The target was a DUF4145 domain-containing protein from Butyricicoccus.

Target sequence: MMQELQIFFQSVQLEQYRTELVCCNRFSEQYGLSLSEAQMEQLAVRHIEALRASGRVEFGTGVLEKLVHAFCDSPYLVQENYADTLTKLQELFYHLKTDCMERVSDDELVEAMQLIYNEAVHGDLTGLMDADRDTIYRIVRTGSLCSTLWEQESTGWNDE

Starting minibinder sequence: SLKEYFEALEAFYKLAMEEAEKADSEESVKKVIYLQAAFAQIASELVGPVDGEKFSEAEELMKRNPNKRREALEEFKKLATELYEKVKKALQ

Modelled complex:
Amino acid sequence: MMQELQIFFQSVQLEQYRTELVCCNRFSEQYGLSLSEAQMEQLAVRHIEALRASGRVEFGTGVLEKLVHAFCDSPYLVQENYADTLTKLQELFYHLKTDCMERVSDDELVEAMQLIYNEAVHGDLTGLMDADRDTIYRIVRTGSLCSTLWEQESTGWNDE
Amino acid sequence: SLKEYFEALEAFYKLAMEEAEKADSEESVKKVIYLQAAFAQIASELVGPVDGEKFSEAEELMKRNPNKRREALEEFKKLATELYEKVKKALQ
């Protein structure tokens, strides 16, 4: 019974995320970015796996749509890296959400990730992966990067 | 099929309500949230888009504020019951 329900639910999730990603393509196409049918399928599967691995759920509009809307105007996204970058961003989102001890909202975290990605690490996902909790809290609180942190390095900042 | 969707909906609804009565641990709370998300997503296939923001607000309240857990669980139950009745009416 429970296994059959879970399998059925996974098929429902796949269809809903694919539908969401089709709608996202209508938005992202204005920036020259789109996902193929195969890329949408793979991204949806990876997203469901990331939710399960992090013990999280989504109601209604989820993180994928938020990431598409926040990142599509980035000068560091091109068609060739778009699907892979989205996959890594949504997995990184859950890592960072947990590292922030659930103290930032989804929208606040997406905004901070976009700011770091574009303004601090210039499209380097490895640099974004290294963002620490205190840096994210400061960005959320102030709405801006701390220029002193980036002048000294992107690995943290002093108590100030 | 429509029948399979409705049977899954009812099963998740029942499991969510049963687990919400237990709601005495972080594990139980996580299970309620999962069952409600499954319920809501299946319902959206039957009656069209569901406003997930109220469910998400209740989830965030429950996870961030243990003192507000009971309040959030009652909001989940209310939202789920309203949606379940909507689906039943739509399928008549």

All complexes described here were modelled, and the binding outcomes drawn from them are predictions rather than measurements.

The R64H variant was predicted to engage the target less strongly than the starting design, the first baseline. Binder Arg64, on helix 3, had hydrogen-bonded to the backbone of target Glu102, which the shorter histidine only grazed. Binder Gln41 also lost its hydrogen bond to the target Glu58 backbone, and binder Glu59 and Phe76 came off target Phe59. These losses apparently outweighed new packing by binder Tyr34 and Ala40.

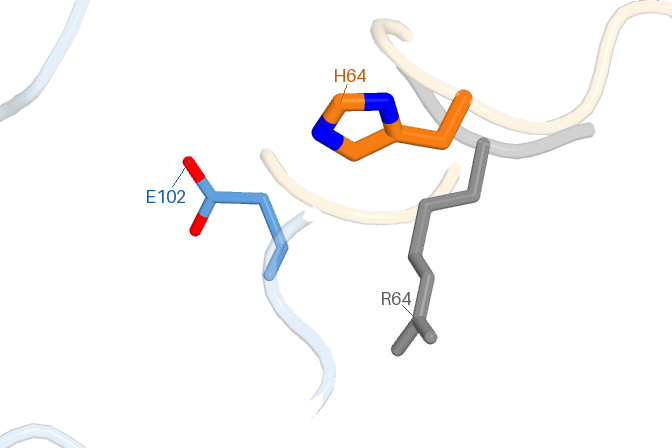
R64H near target Glu102, with the old binder laid onto the new pose, the old side chain in gray, the new one in orange and target residues in blue. Each close-up shows one of several predicted models, with close polar atoms joined by dashes; the text counts only contacts that most of the models share.

E4M+L15I was a predicted loss for binding. On binder helix 1, Glu4 had packed against target Phe8 and Leu15 against target Met2, and both replacements kept only faint contact. Helix 2 picked up some packing, but the baseline held. Neither change could be blamed individually.

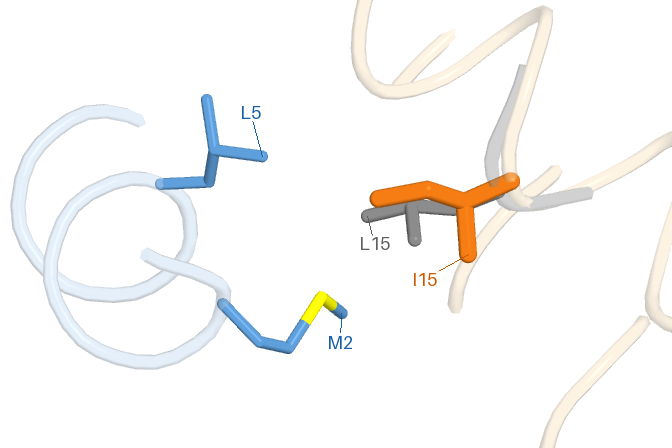
L15I beside target Met2 and Leu5, with the old binder laid onto the new pose.

After E59W, the binder was expected to bind far more loosely. Binder Glu59, on helix 3, had lain against target Phe59, but with tryptophan there the complex could not be modelled reliably. An indole might seem a natural partner for a phenyl ring, yet there may have been no room for it.

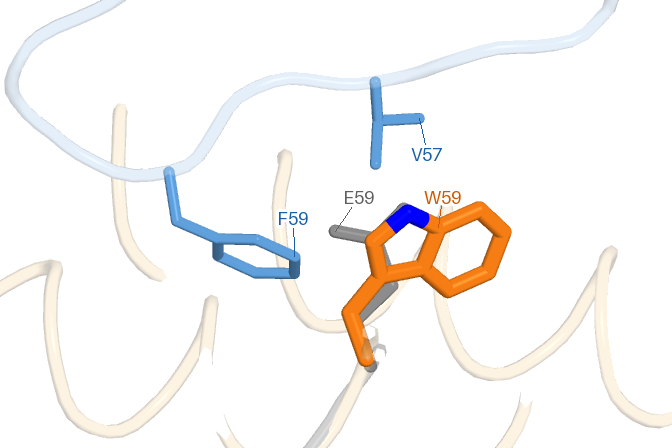
E59W near target Val57 and Phe59, with the variant laid onto the earlier design's pose.

The A37R variant was predicted to engage the target far less strongly than the baseline. Binder Ala37, on helix 2, had nestled against Val57 and Phe59 in a target loop. Arginine left no trustworthy binding arrangement, probably because a long, charged side chain could not fit a snug, nonpolar site.

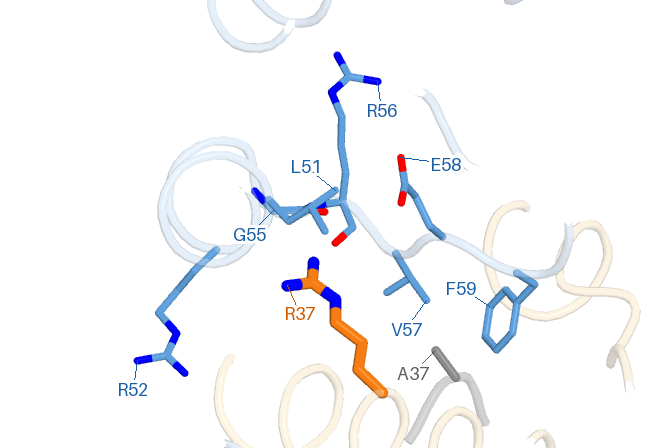
A37R among target Leu51, Arg52 and the stretch from Gly55 to Phe59.

Y5A+S56R made little difference to predicted binding and was not kept. Replacing binder Tyr5 on helix 1 gave up its packing on target Phe8 and Val12, and neighbouring Glu4 slipped off Phe8. On helix 3, binder Ser56 had only brushed target Phe59, whereas arginine formed a salt bridge with target Asp106. The effects may have cancelled, or both may have been small.

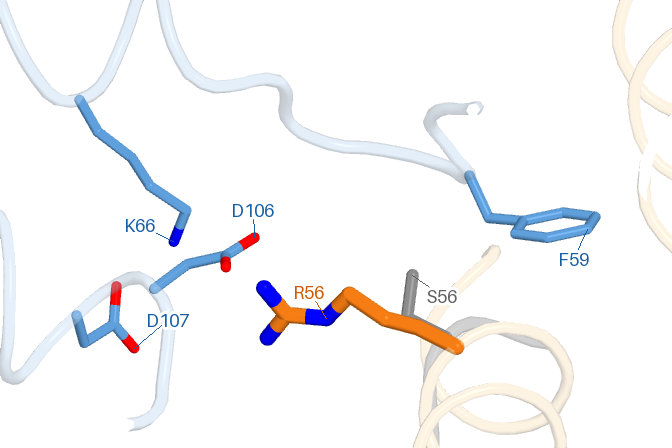
S56R with target Phe59, Lys66, Asp106 and Asp107.

With L9A+Q36F, the binder was predicted to bind tighter, and this variant became the baseline. Binder position 9, on helix 1, had no stable contact with the target as either residue. On helix 2, Gln36 had packed against target Phe59, while the new phenylalanine merely skimmed it, and binder Glu59 lost its packing there too. The contacts did not explain the gain or show which change was responsible.

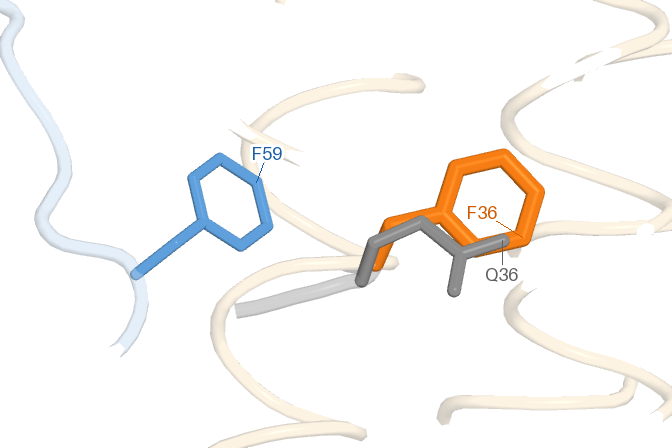
Q36F beside target Phe59.

The R64N variant was predicted to engage the target about as strongly as the baseline, which stayed in place. By now binder Arg64 only grazed target Glu102, Arg103 and Val104, and asparagine likewise grazed Glu102. Unlike the earlier histidine, it displaced no hydrogen bond, so there may have been little to lose.

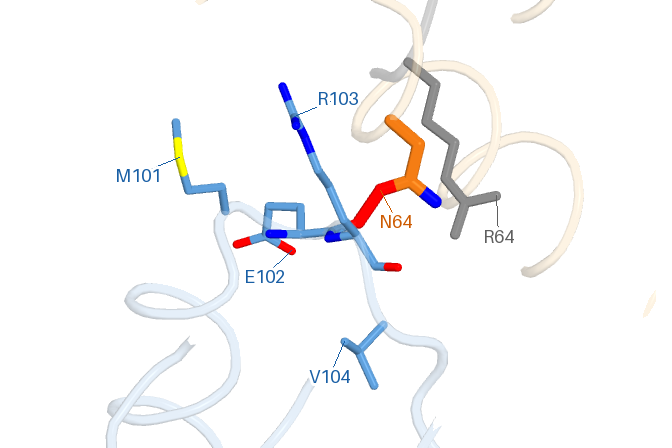
R64N near target Met101, Glu102, Arg103 and Val104.

A38T came out as a loss for predicted binding. Binder position 38, on helix 2, packed against target Phe9 before and after, but Ile42, a turn further along, lost target Phe8 and Val12. The branched threonine may have nudged the helices apart. Gains elsewhere, including a hydrogen bond from binder Tyr34 to target Gln6, did not compensate, and binder Glu60 ended up near the similarly charged target Asp106.

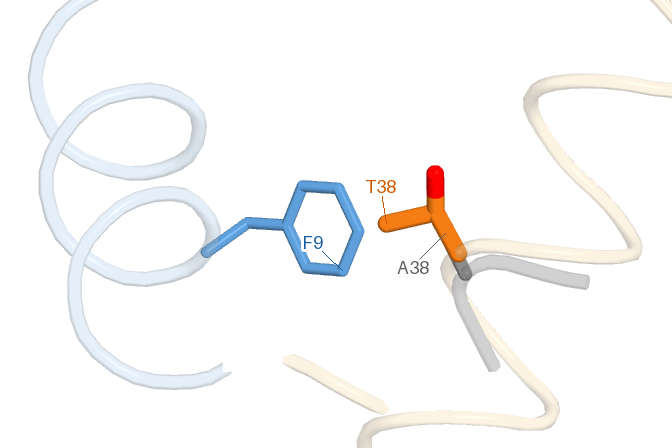
A38T against target Phe9.

After I33V+A37T, the binder was expected to bind more loosely. Both helix 2 residues had packed on target Val57 and Phe59. Threonine kept those contacts, but the shorter valine reached only Val57, and binder Phe76 also lost Phe59. Thinner cover of that ring was a plausible cause, as was a hydroxyl in a nonpolar site, but the changes were not tested apart.

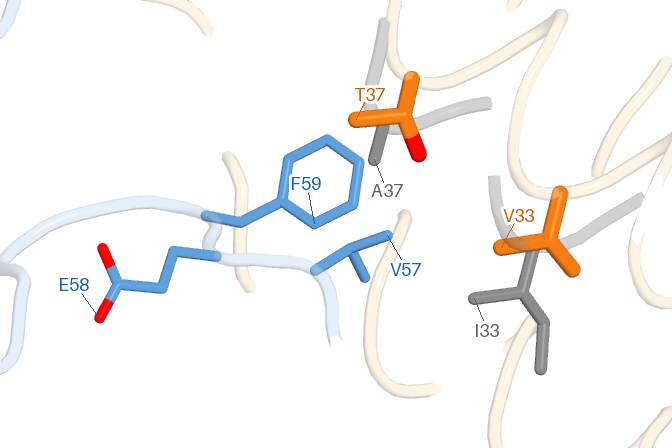
I33V+A37T with target Val57, Glu58 and Phe59.

The A8L variant was predicted to hold the target less strongly than the baseline. Binder Ala8, on helix 1, had packed against target Phe8. Leucine reached target Leu5 as well, and binder Gln41 gained a hydrogen bond to target Gln13. As with A38T, however, binder Ile42 lost target Phe8 and Val12, suggesting that added bulk had propped open a close fit.

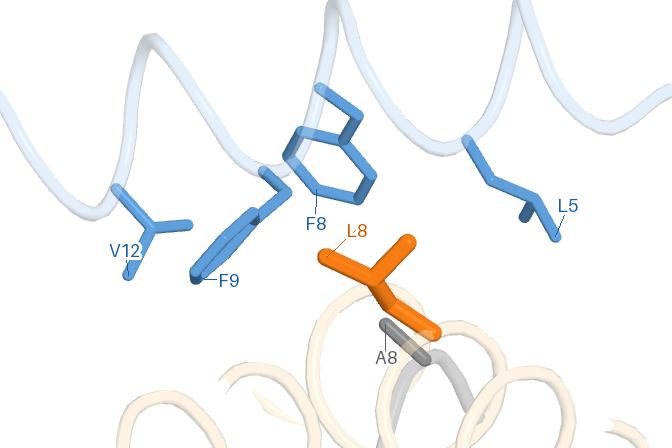
A8L among target Leu5, Phe8, Phe9 and Val12.

A80G was a predicted gain for binding and joined L9A+Q36F in the baseline. Binder position 80, on helix 4, made no lasting contact with the target before or after, but binder Phe36 now packed against target Phe59. Glycine usually destabilizes a helix, so the benefit was probably indirect, perhaps from the missing methyl group letting nearby side chains settle differently.

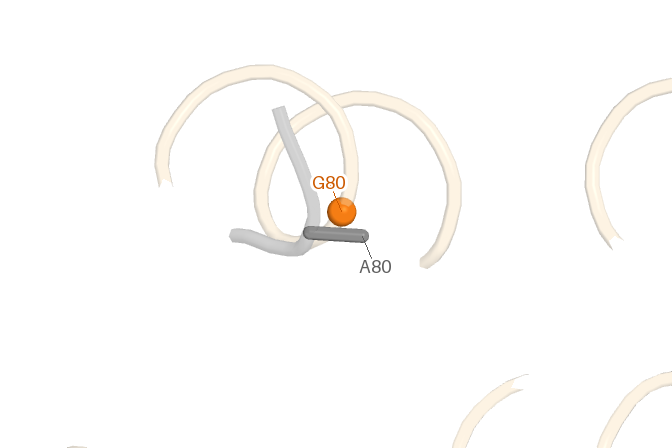
A80G, with no target residue close enough to be drawn.

With A38L+E59F, the binder was predicted to bind far more loosely. Binder Ala38 had sat against target Phe9, and binder Glu59 had lightly touched target Val57 and Phe59. The variant gave no dependable model of the complex. Both positions had already fared badly with larger residues, so crowding at either could have been responsible.

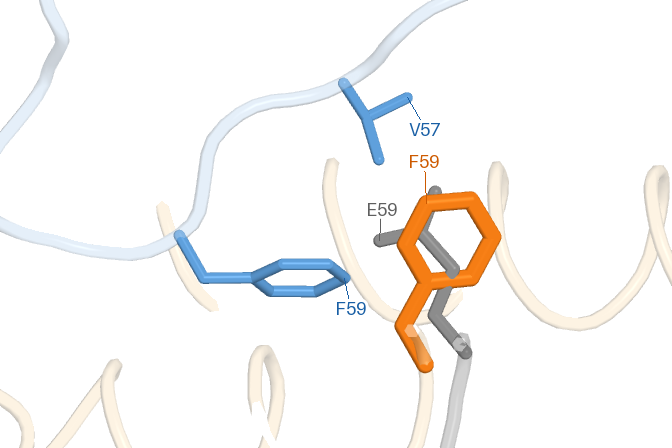
E59F near target Val57 and Phe59.

The F76K variant was predicted to engage the target far less strongly than the baseline. Binder Phe76 had reached from helix 4 to pack against target Phe59. Lysine made no consistent contact, and binder Ile33 and Phe36 lost Phe59 as well. The aromatic ring seemed to support a whole hydrophobic cluster, which a flexible, charged side chain could not do.

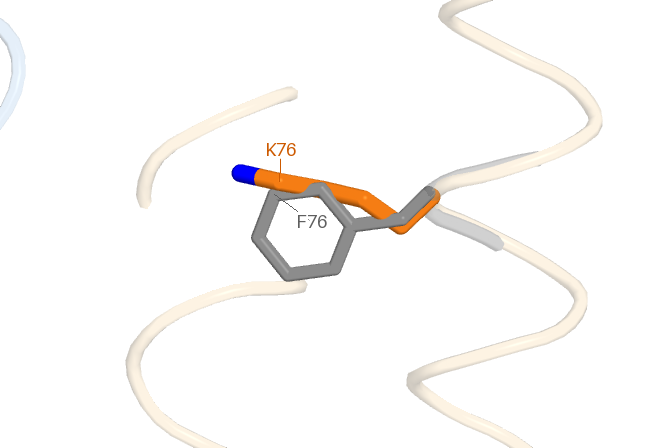
F76K, with the old binder laid onto the new pose and no target residue close enough to be drawn.

A40V counted as a gain for predicted binding and was carried forward. Binder Ala40, on helix 2, had made no steady contact, whereas valine packed against target Phe59. Binder Glu59 regained its packing on that ring, while Phe36 loosened its own. A modest nonpolar addition apparently suited this spot because it filled a gap, whereas the alanines at 8, 37 and 38 already lay against the target.

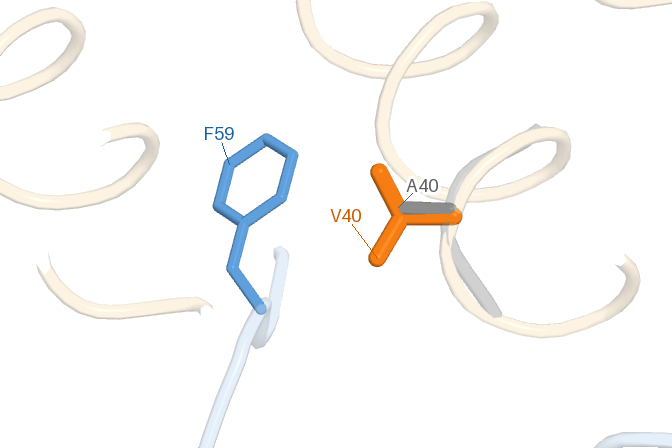
A40V against target Phe59.

After L15R, the binder was expected to bind as before, and the baseline was unchanged. Binder Leu15, on helix 1, had only skimmed target Met2 and Leu5, and arginine made no stable contact. Elsewhere, binder Lys63 gained a salt bridge to target Glu102 and binder Glu59 came off target Phe59. Position 15 appeared to contribute little in this design.

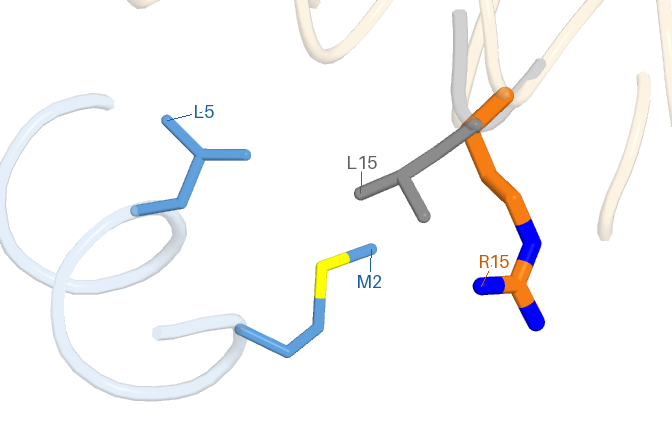
L15R near target Met2 and Leu5.

The Y5H+E59P variant was predicted to engage the target far less strongly than the baseline. At binder position 5, histidine kept tyrosine's packing on target Phe8 but not on Val12. Proline at binder position 59 lost target Phe59, as did binder Ile33. Proline disrupts helical hydrogen bonding, making distortion of helix 3 a likely contributor, though its effect was not isolated.

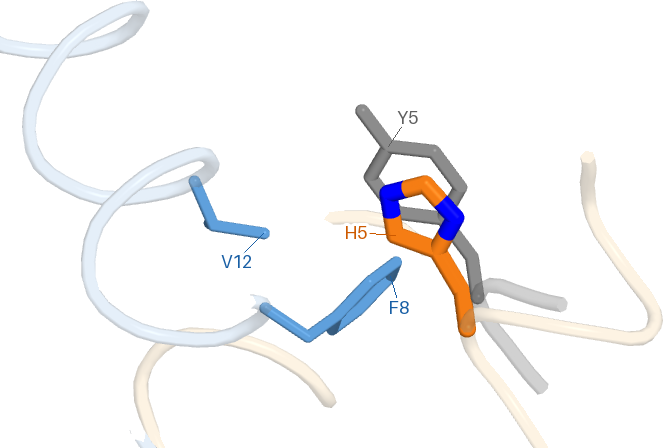
Y5H with target Phe8 and Val12.

E75Q was neutral for predicted binding and was not adopted. Neither residue at this position on binder helix 4 held any contact with the target, so the charge probably mattered little. Binder Phe36 resumed packing on target Phe59 without a clear benefit.

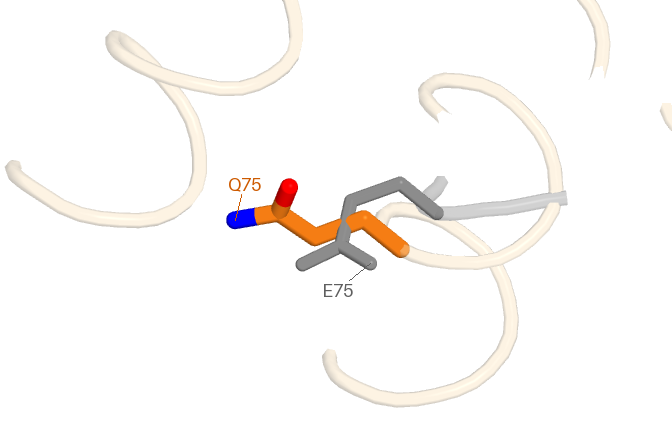
E75Q, with no target residue close enough to be drawn.

After F36M+E59Q, the binder was predicted to bind more loosely, and the baseline stood. Binder Met36 packed against target Phe59, which Phe36 had only brushed, and binder Gln59 packed there just as Glu59 had. The contacts therefore did not account for the loss, and it could not be assigned to either change.

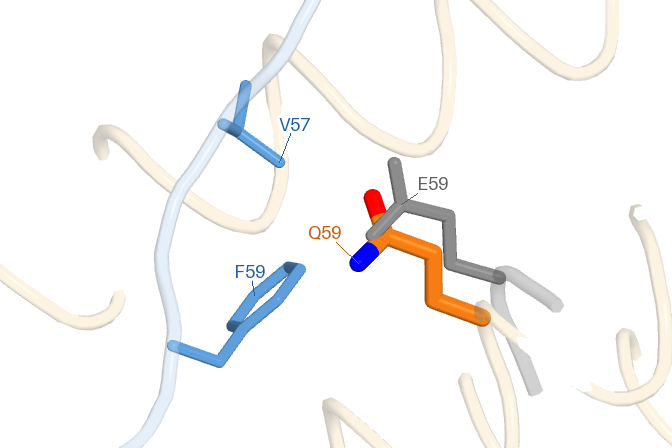
E59Q near target Val57 and Phe59.

The best design overall carried L9A+Q36F+A40V+A80G. It was predicted to bind far better than the starting design, and its interface was modelled with confidence.

Final sequence: SLKEYFEAAEAFYKLAMEEAEKADSEESVKKVIYLFAAFVQIASELVGPVDGEKFSEAEELMKRNPNKRREALEEFKKLGTELYEKVKKALQ

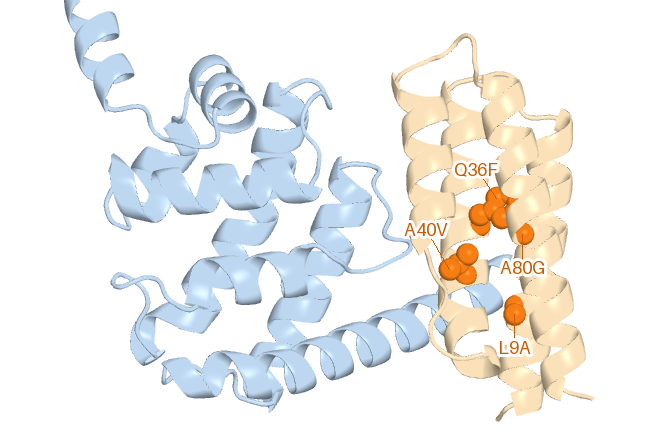
The whole final complex, with the target in pale blue, the binder in pale orange and the side chains that differ from the start as orange spheres.

The predictions favored a binder that closely covered two hydrophobic patches on this target. The first was the loop bearing target Val57 and Phe59, met by binder Ile33, Ala37, Val40, Phe55, Glu59 and Phe76. The models preferred a small residue at 37, valine over alanine at 40 and an aromatic ring over lysine at 76. Glutamate was the safest choice at binder position 59: every variant replacing it fared worse, although only tryptophan was tested alone. Ala9 with Phe36, and Gly80, were also favored, for reasons the contacts left unclear.

The second patch was the helical face bearing target Leu5, Phe8, Phe9 and Val12, covered by binder Glu4, Tyr5, Ala8, Ala11, Phe12, Tyr34, Ala38 and Ile42. Here the predictions favored alanine at 8 and 38, apparently so that Ile42 could stay seated. Polar binder residues completed the interface, with Gln41, Ser44 and Glu45 hydrogen-bonding to target Gln16, and Gln41 also to the target Glu58 backbone, though none was varied. Binder Arg64 bonded to the target Glu102 backbone in some models, and asparagine was tolerated there while histidine was disfavored.

The predictions argued against extra bulk at binder positions 8, 37, 38 and 59, positive charge at 37 or 76, and probably proline within helix 3. Variants that gained salt bridges showed no net advantage, and added contacts did not reliably improve predicted binding, particularly when existing hydrophobic packing was lost.